Student: The target is Crl, a sigma factor-binding protein from Pseudaeromonas, possibly just one domain of it: MSAMHPNGRHTQDAFMQLGPYLRPEQSDSQRYFFDCLEVCLNLKHEPELREFWGWWLELTPCDSGFAMKSEFGLFSKEGIWEACTPPAKHKAALGASRQQFLGRLEALLTKWQMALVESRPAPASQPDEQPSAEPA

The starting binder is a nanobody, numbered sequentially along its chain: QVQLVESGGGLVQAGGSLRLSCVVSGSVTGQVELGWYRQAPGKQRELVAAIINPNNIQYVDSVKGRFTISKDNAKKTVYLQMNSLKPEDTADYFCNLARYGSNRLNVWGQGTQVTVSS

Structure prediction before any mutation:
Amino acid sequence: MSAMHPNGRHTQDAFMQLGPYLRPEQSDSQRYFFDCLEVCLNLKHEPELREFWGWWLELTPCDSGFAMKSEFGLFSKEGIWEACTPPAKHKAALGASRQQFLGRLEALLTKWQMALVESRPAPASQPDEQPSAEPA
Amino acid sequence: QVQLVESGGGLVQAGGSLRLSCVVSGSVTGQVELGWYRQAPGKQRELVAAIINPNNIQYVDSVKGRFTISKDNAKKTVYLQMNSLKPEDTADYFCNLARYGSNRLNVWGQGTQVTVSS
Repeated sequence: MSAMHPNGRHTQDAFMQLGPYLRPEQSDSQRYFFDCLEVCLNLKHEPELREFWGWWLELTPCDSGFAMKSEFGLFSKEGIWEACTPPAKHKAALGASRQQFLGRLEALLTKWQMALVESRPAPASQPDEQPSAEPA
Repeated sequence: QVQLVESGGGLVQAGGSLRLSCVVSGSVTGQVELGWYRQAPGKQRELVAAIINPNNIQYVDSVKGRFTISKDNAKKTVYLQMNSLKPEDTADYFCNLARYGSNRLNVWGQGTQVTVSS
């Protein structure tokens, strides 16, 4: 059973209206990427050197609507997300921030009669990207 | 193309108030940080106040309770309301707009001078 997805331009325009979080340059009809830079670690630095605790969220189309992946992490001064656990003192604010966005996203997807499903991590199958041969 | 133009600086007696304005021209999409910075003679530029996002507004300790940053999206204007001014607040005040990561922006205005006399 497949959901009826809008075309990619219409989808991106709608996602841009959920807030300032969509990254258009990292998004297309097969993948929509959002992030939020919530807490600055080093406000005394010039803007170019700043780092943030925050979250990112990725949507990929699936049969029922969109599959979602999201993590809290560190946005480094190199402009990339790193998988770092935020300090406990920021968890409530980060969680509230993402939950507010998720509420708007879910409301939009409900209007489209689509589900938002959380992607599971792939099961720990063979860790190598190619299986090693076993000894005979 | 994004430009920032500050106004509202001037000479004021200690204890007085000023409101600085920063008009943002050009098209800006996505999450941006808006901030006010200041530079006193002989010192490095320092953050005064920033709207990191709508739910996170930050102030340097020396201005907390006296200064308020705000924005008016319809007017594309960022304000700094400065109350209970002190001679130590004397500086050139700059507006900044920043976007981080891919599609970076870091835009500064020309500055507006604030002088607080005793």

Where does it sit?

Tutor: Against target strand residues D35 to C40, F52 and F75, flanked by loops around P20 and L43. All structures and binding changes here are computed by a model, not measured.

Student: The first trial combines I52P and N53R in CDR2 with Y100V in CDR3. What happens?

Tutor: Predicted affinity is lower. R53 forms a salt bridge with target D35 but approaches the like-charged R23. V100 loses tyrosine's contacts with target L37, P47 and F52, and the binder repositions. No single mutation can be blamed.

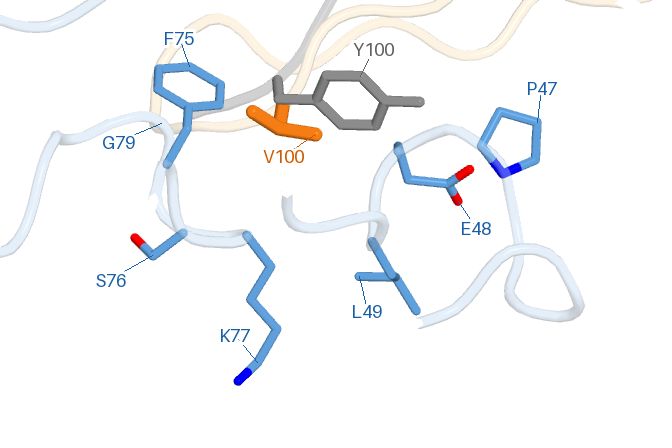
Y100V near target E48, F75 and K77, with the old binder overlaid on the new pose: old side chain gray, new orange, target residues blue. In every panel, a dashed line is a polar contact in that particular model; the text counts only contacts that most of the models share.

Student: And I52F alone?

Tutor: It is expected to help, and joins the parent sequence. Isoleucine only grazes the target, whereas phenylalanine rests against target C40, L43 and F52. The larger ring probably fills this hydrophobic patch better.

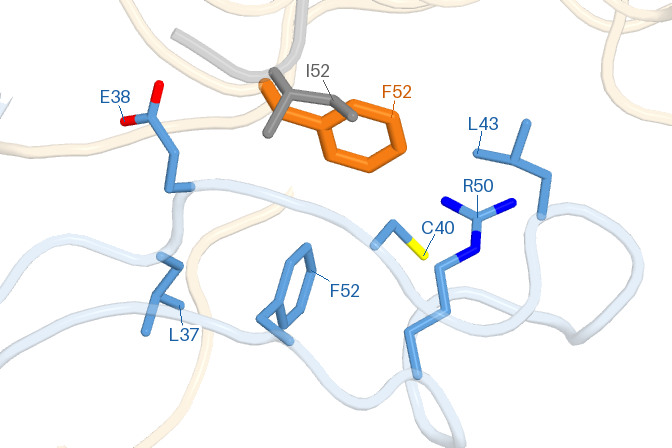
I52F beside target C40, L43 and F52.

Student: What about G101E in CDR3?

Tutor: The predicted effect is strongly negative. Where glycine made little contact, glutamate pairs with target R23 but nears the negative E25, and binder Y100 loses its backbone hydrogen bond to R23. These costs may outweigh the salt bridge.

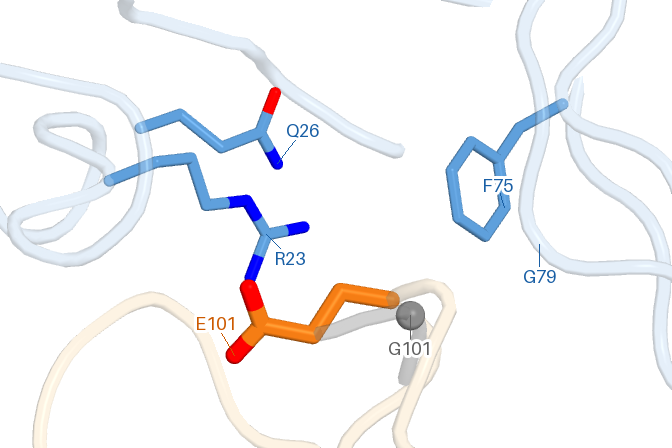
G101E near target R23, Q26 and F75.

Student: Q31M, in CDR1?

Tutor: Predicted affinity is much lower. Glutamine lies against target P20, Y21, C36 and L37 and hydrogen-bonds to the target backbone. Methionine keeps only contact with P20, suggesting that the polar amide anchors this loop.

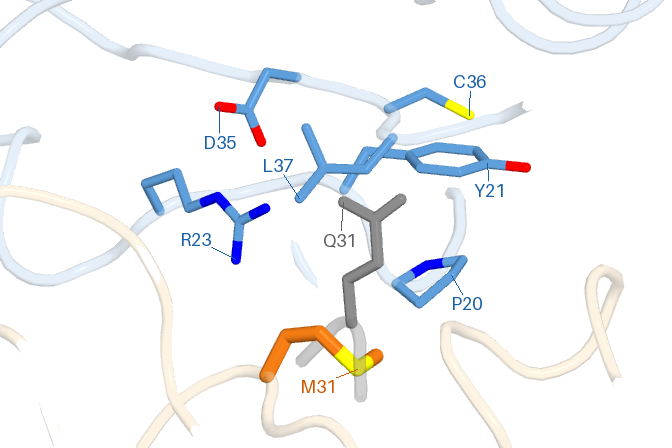
Q31M among target P20, Y21, D35 and L37.

Student: N53R by itself?

Tutor: Predicted affinity is essentially unchanged, so the parent sequence stays. Arginine replaces a hydrogen bond to target E38 with a salt bridge and reaches P20 and Y21. Binder Q31 loses contacts in that same area, perhaps cancelling the gain.

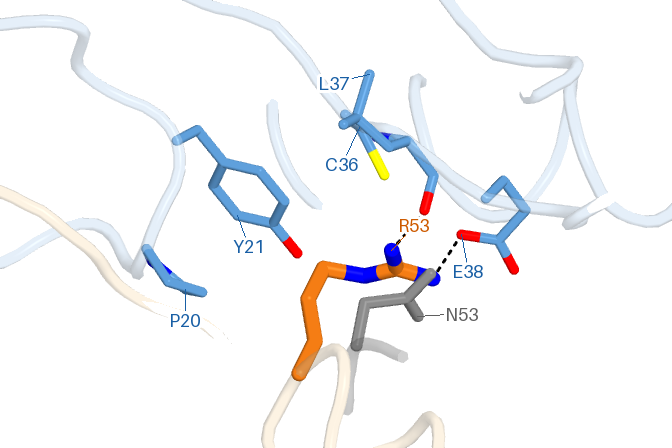
N53R near target P20, Y21 and E38.

Student: N56D in CDR2 with S102H in CDR3?

Tutor: This is a poorer predicted binder. Position 56 loses its hydrogen bond to the backbone of target E38, where aspartate's charge may be unwelcome. H102 touches E25 but gives up serine's hydrogen bond to Q26.

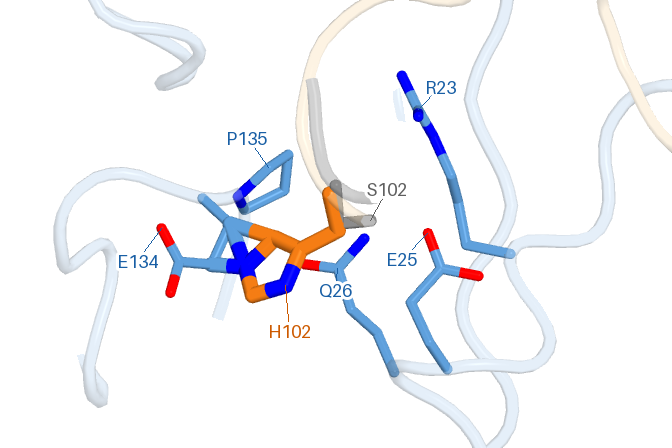
S102H beside target E25 and Q26.

Student: T29H and E33V in CDR1, with N96V in CDR3?

Tutor: The trio is predicted to stabilize the complex and is carried forward. Unlike threonine, H29 engages the target, touching M16 and P20 and hydrogen-bonding to the L22 backbone. V33 trades a salt bridge with target R50 for hydrophobic contact with target L43 and F52. V96 has no lasting contact. Their individual contributions remain unknown.

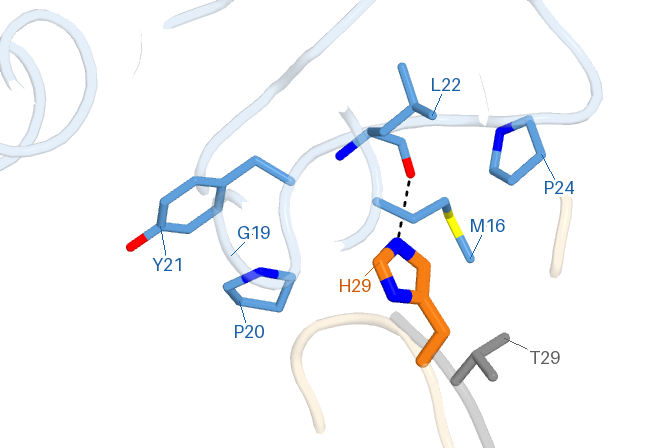
T29H near target M16, P20 and L22.

Student: How does G101E fare in this parent sequence?

Tutor: It is expected to hurt badly. Glutamate merely brushes target R23, without a salt bridge, while binder N53, N56 and N103 lose contacts. The interface may be rearranging to accommodate it.

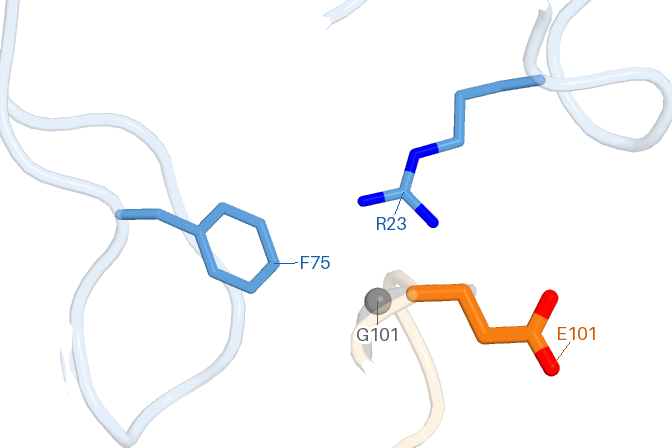
G101E near target R23 and F75.

Student: N53G?

Tutor: The predicted effect is negative. The hydrogen bond to the backbone of target E38 disappears, and binder H29 lets go of P20 and L22. Flexible glycine may support this arrangement less well than asparagine.

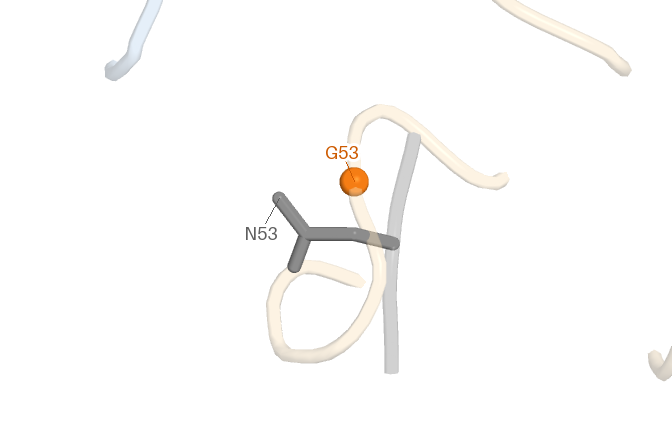
N53G, with the old binder overlaid on the new pose and no target residue close enough to draw.

Student: G30T in CDR1, plus F52V and I57A in CDR2?

Tutor: Predicted affinity drops. V52 still touches target F52, but exchanges L37 and E38 for V39 and C40, and binder N56 loses its hold on C40. Positions 30 and 57 contribute little contact before or after, so the missing ring is a plausible cause.

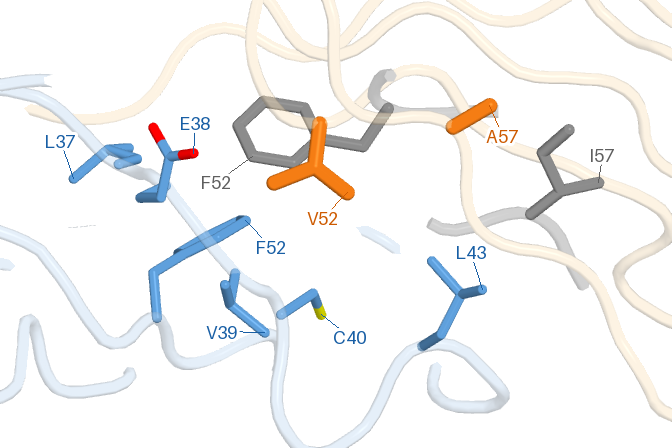
F52V and I57A near target L37, C40, L43 and F52.

Student: N53D, I57V and N103V?

Tutor: Together they are predicted to destabilize the complex greatly. D53 loses the backbone hydrogen bond at target E38, and their charges may repel. V103 in CDR3 loses asparagine's hydrogen bond to target R23. Position 57 still only skims L43.

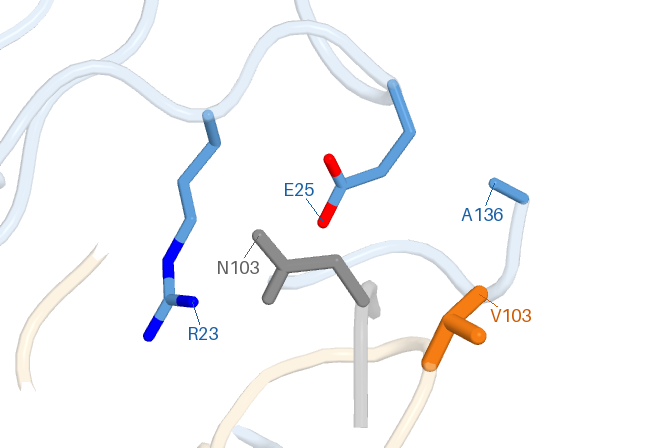
N103V near target R23 and E25.

Student: G30S, F52Y and I57A?

Tutor: That makes a poorer predicted binder. Y52 hydrogen-bonds to the backbone of target C40 but leaves L37 and E38, while binder H29 loses P20 and L22. S30 and A57 offer little contact. Keeping an aromatic ring is apparently not enough in this combination.

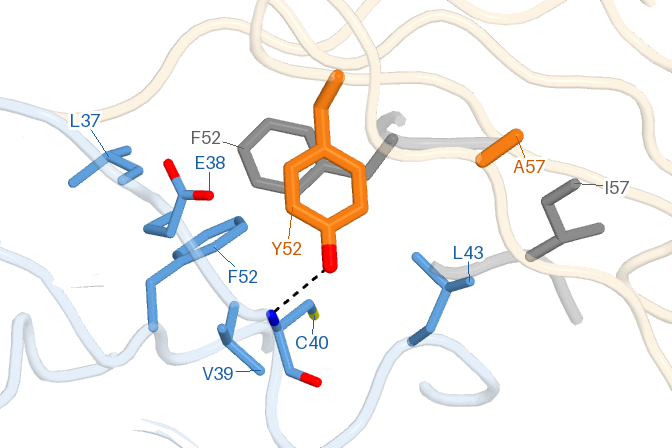
F52Y and I57A near target V39, C40 and F52.

Student: G101I?

Tutor: Predicted affinity falls sharply. Isoleucine hardly meets target R23 and E25, the binder shifts, and its H29, Q31 and V33 lose contacts. A branched hydrophobic side chain probably fits poorly in these polar surroundings.

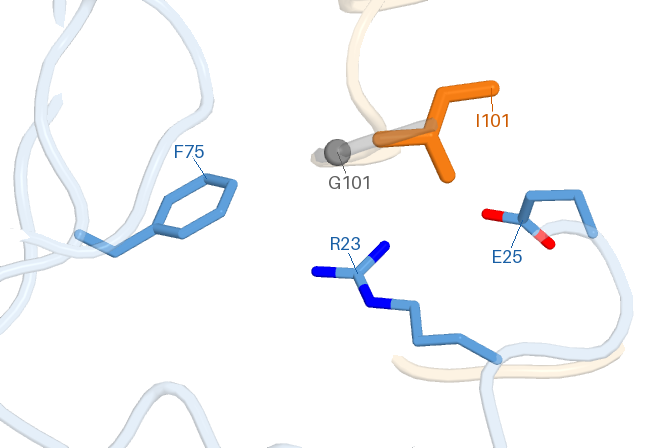
G101I near target R23, E25 and F75.

Student: Q58E in CDR2 with G101N?

Tutor: Predicted affinity is higher, and both enter the parent sequence. Unlike glycine, N101 hydrogen-bonds to target D35 and touches L37. Its backbone also takes over binder Y100's hydrogen bond to R23. E58 keeps glutamine's contacts with target L43 and K44, and its charge may suit that lysine. Either mutation could contribute.

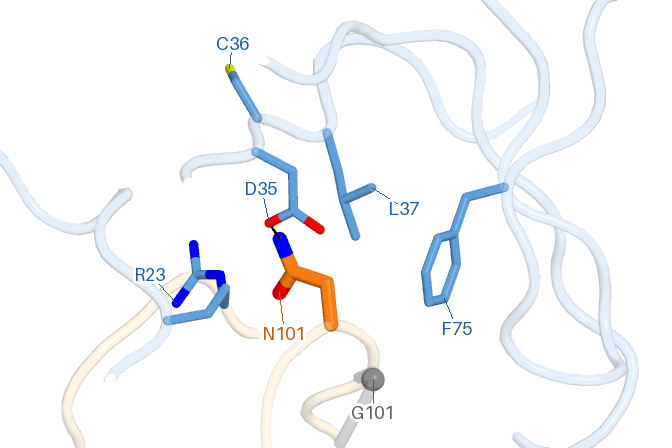
G101N among target R23, D35 and L37.

Student: Y100W with N103G?

Tutor: The pair is expected to hurt. Tryptophan keeps contact with target P47, R50 and F52 and adds F75, but loses tyrosine's hydrogen bond to R50. G103 gives up contact with E25. Either loss might outweigh the extra packing.

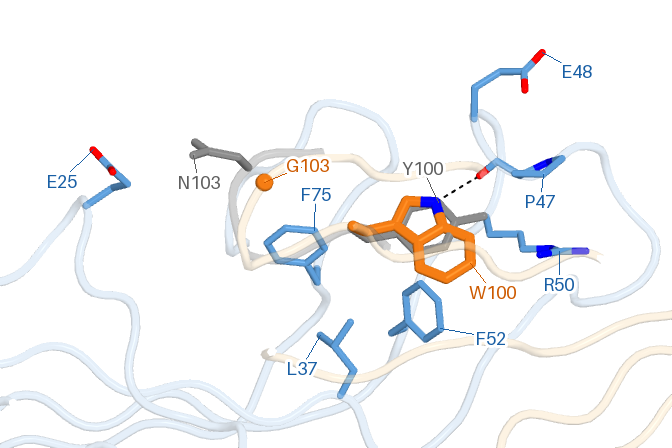
Y100W and N103G near target E25, P47, R50 and F75.

Student: G30Y, N56Y and I57V?

Tutor: The predicted effect is large and negative. Y56 leans on target V39 instead of hydrogen-bonding to the C40 backbone, and binder H29 and N53 lose hydrogen bonds too. Y30 and V57 remain peripheral, so the added bulk may disturb more than it supplies.

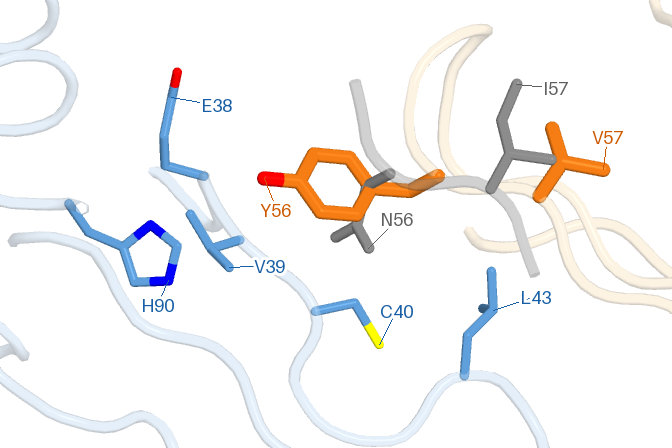
N56Y and I57V near target V39, C40 and L43.

Student: F52N with N56T?

Tutor: This is a much poorer predicted binder. N52 loses the ring's packing against target L37, E38 and F52, and T56 loses the hydrogen bond to C40. Binder N53 also releases E38, so CDR2 seems to lose much of its grip.

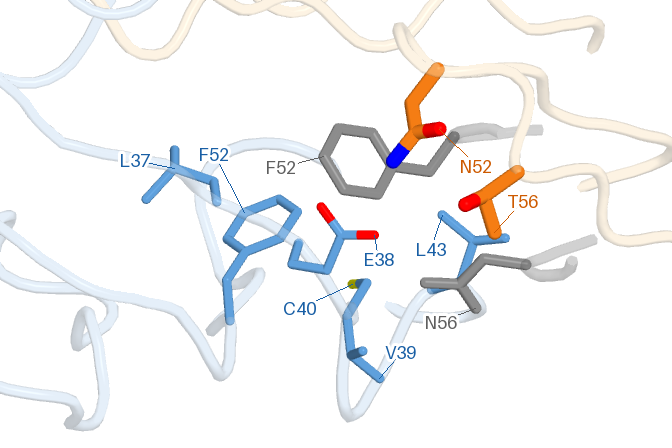
F52N and N56T near target L37, E38, C40 and F52.

Student: Which design comes out best overall?

Tutor: The one carrying T29H, E33V, I52F, Q58E, N96V and G101N. Its predicted affinity is far higher than the starting binder's, and its modelled interface is confident: QVQLVESGGGLVQAGGSLRLSCVVSGSVHGQVVLGWYRQAPGKQRELVAAIFNPNNIEYVDSVKGRFTISKDNAKKTVYLQMNSLKPEDTADYFCVLARYNSNRLNVWGQGTQVTVSS

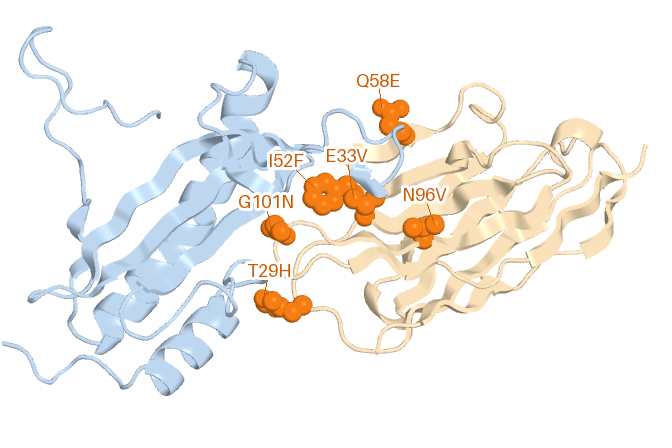
The final complex, with the target pale blue, the binder pale orange and side chains that differ from the start as orange spheres.

Student: So what does this target want from a binder?

Tutor: The predictions favor hydrophobic packing surrounded by hydrogen bonds, many of them to the target backbone. Phenylalanine at binder position 52 covers the patch around target L37 and F52, with V33 alongside and Y100 against target P47 and R50. Binder Q31 bonds to the L37 backbone, N53 to that of E38, and N56 to that of C40. Histidine at 29 reaches the target's P20 loop, asparagine at 101 reaches R23 and D35, and glutamate at 58 sits by K44. Those three, like V33, are supported only in combination.

The predictions disfavor methionine at binder position 31, glycine at 53, and glutamate or isoleucine at 101. Combinations that replace binder F52, N56 or Y100 also fare worse, including those placing aspartate near target E38. A new salt bridge is no guarantee of higher predicted affinity when it comes at the cost of neighboring contacts.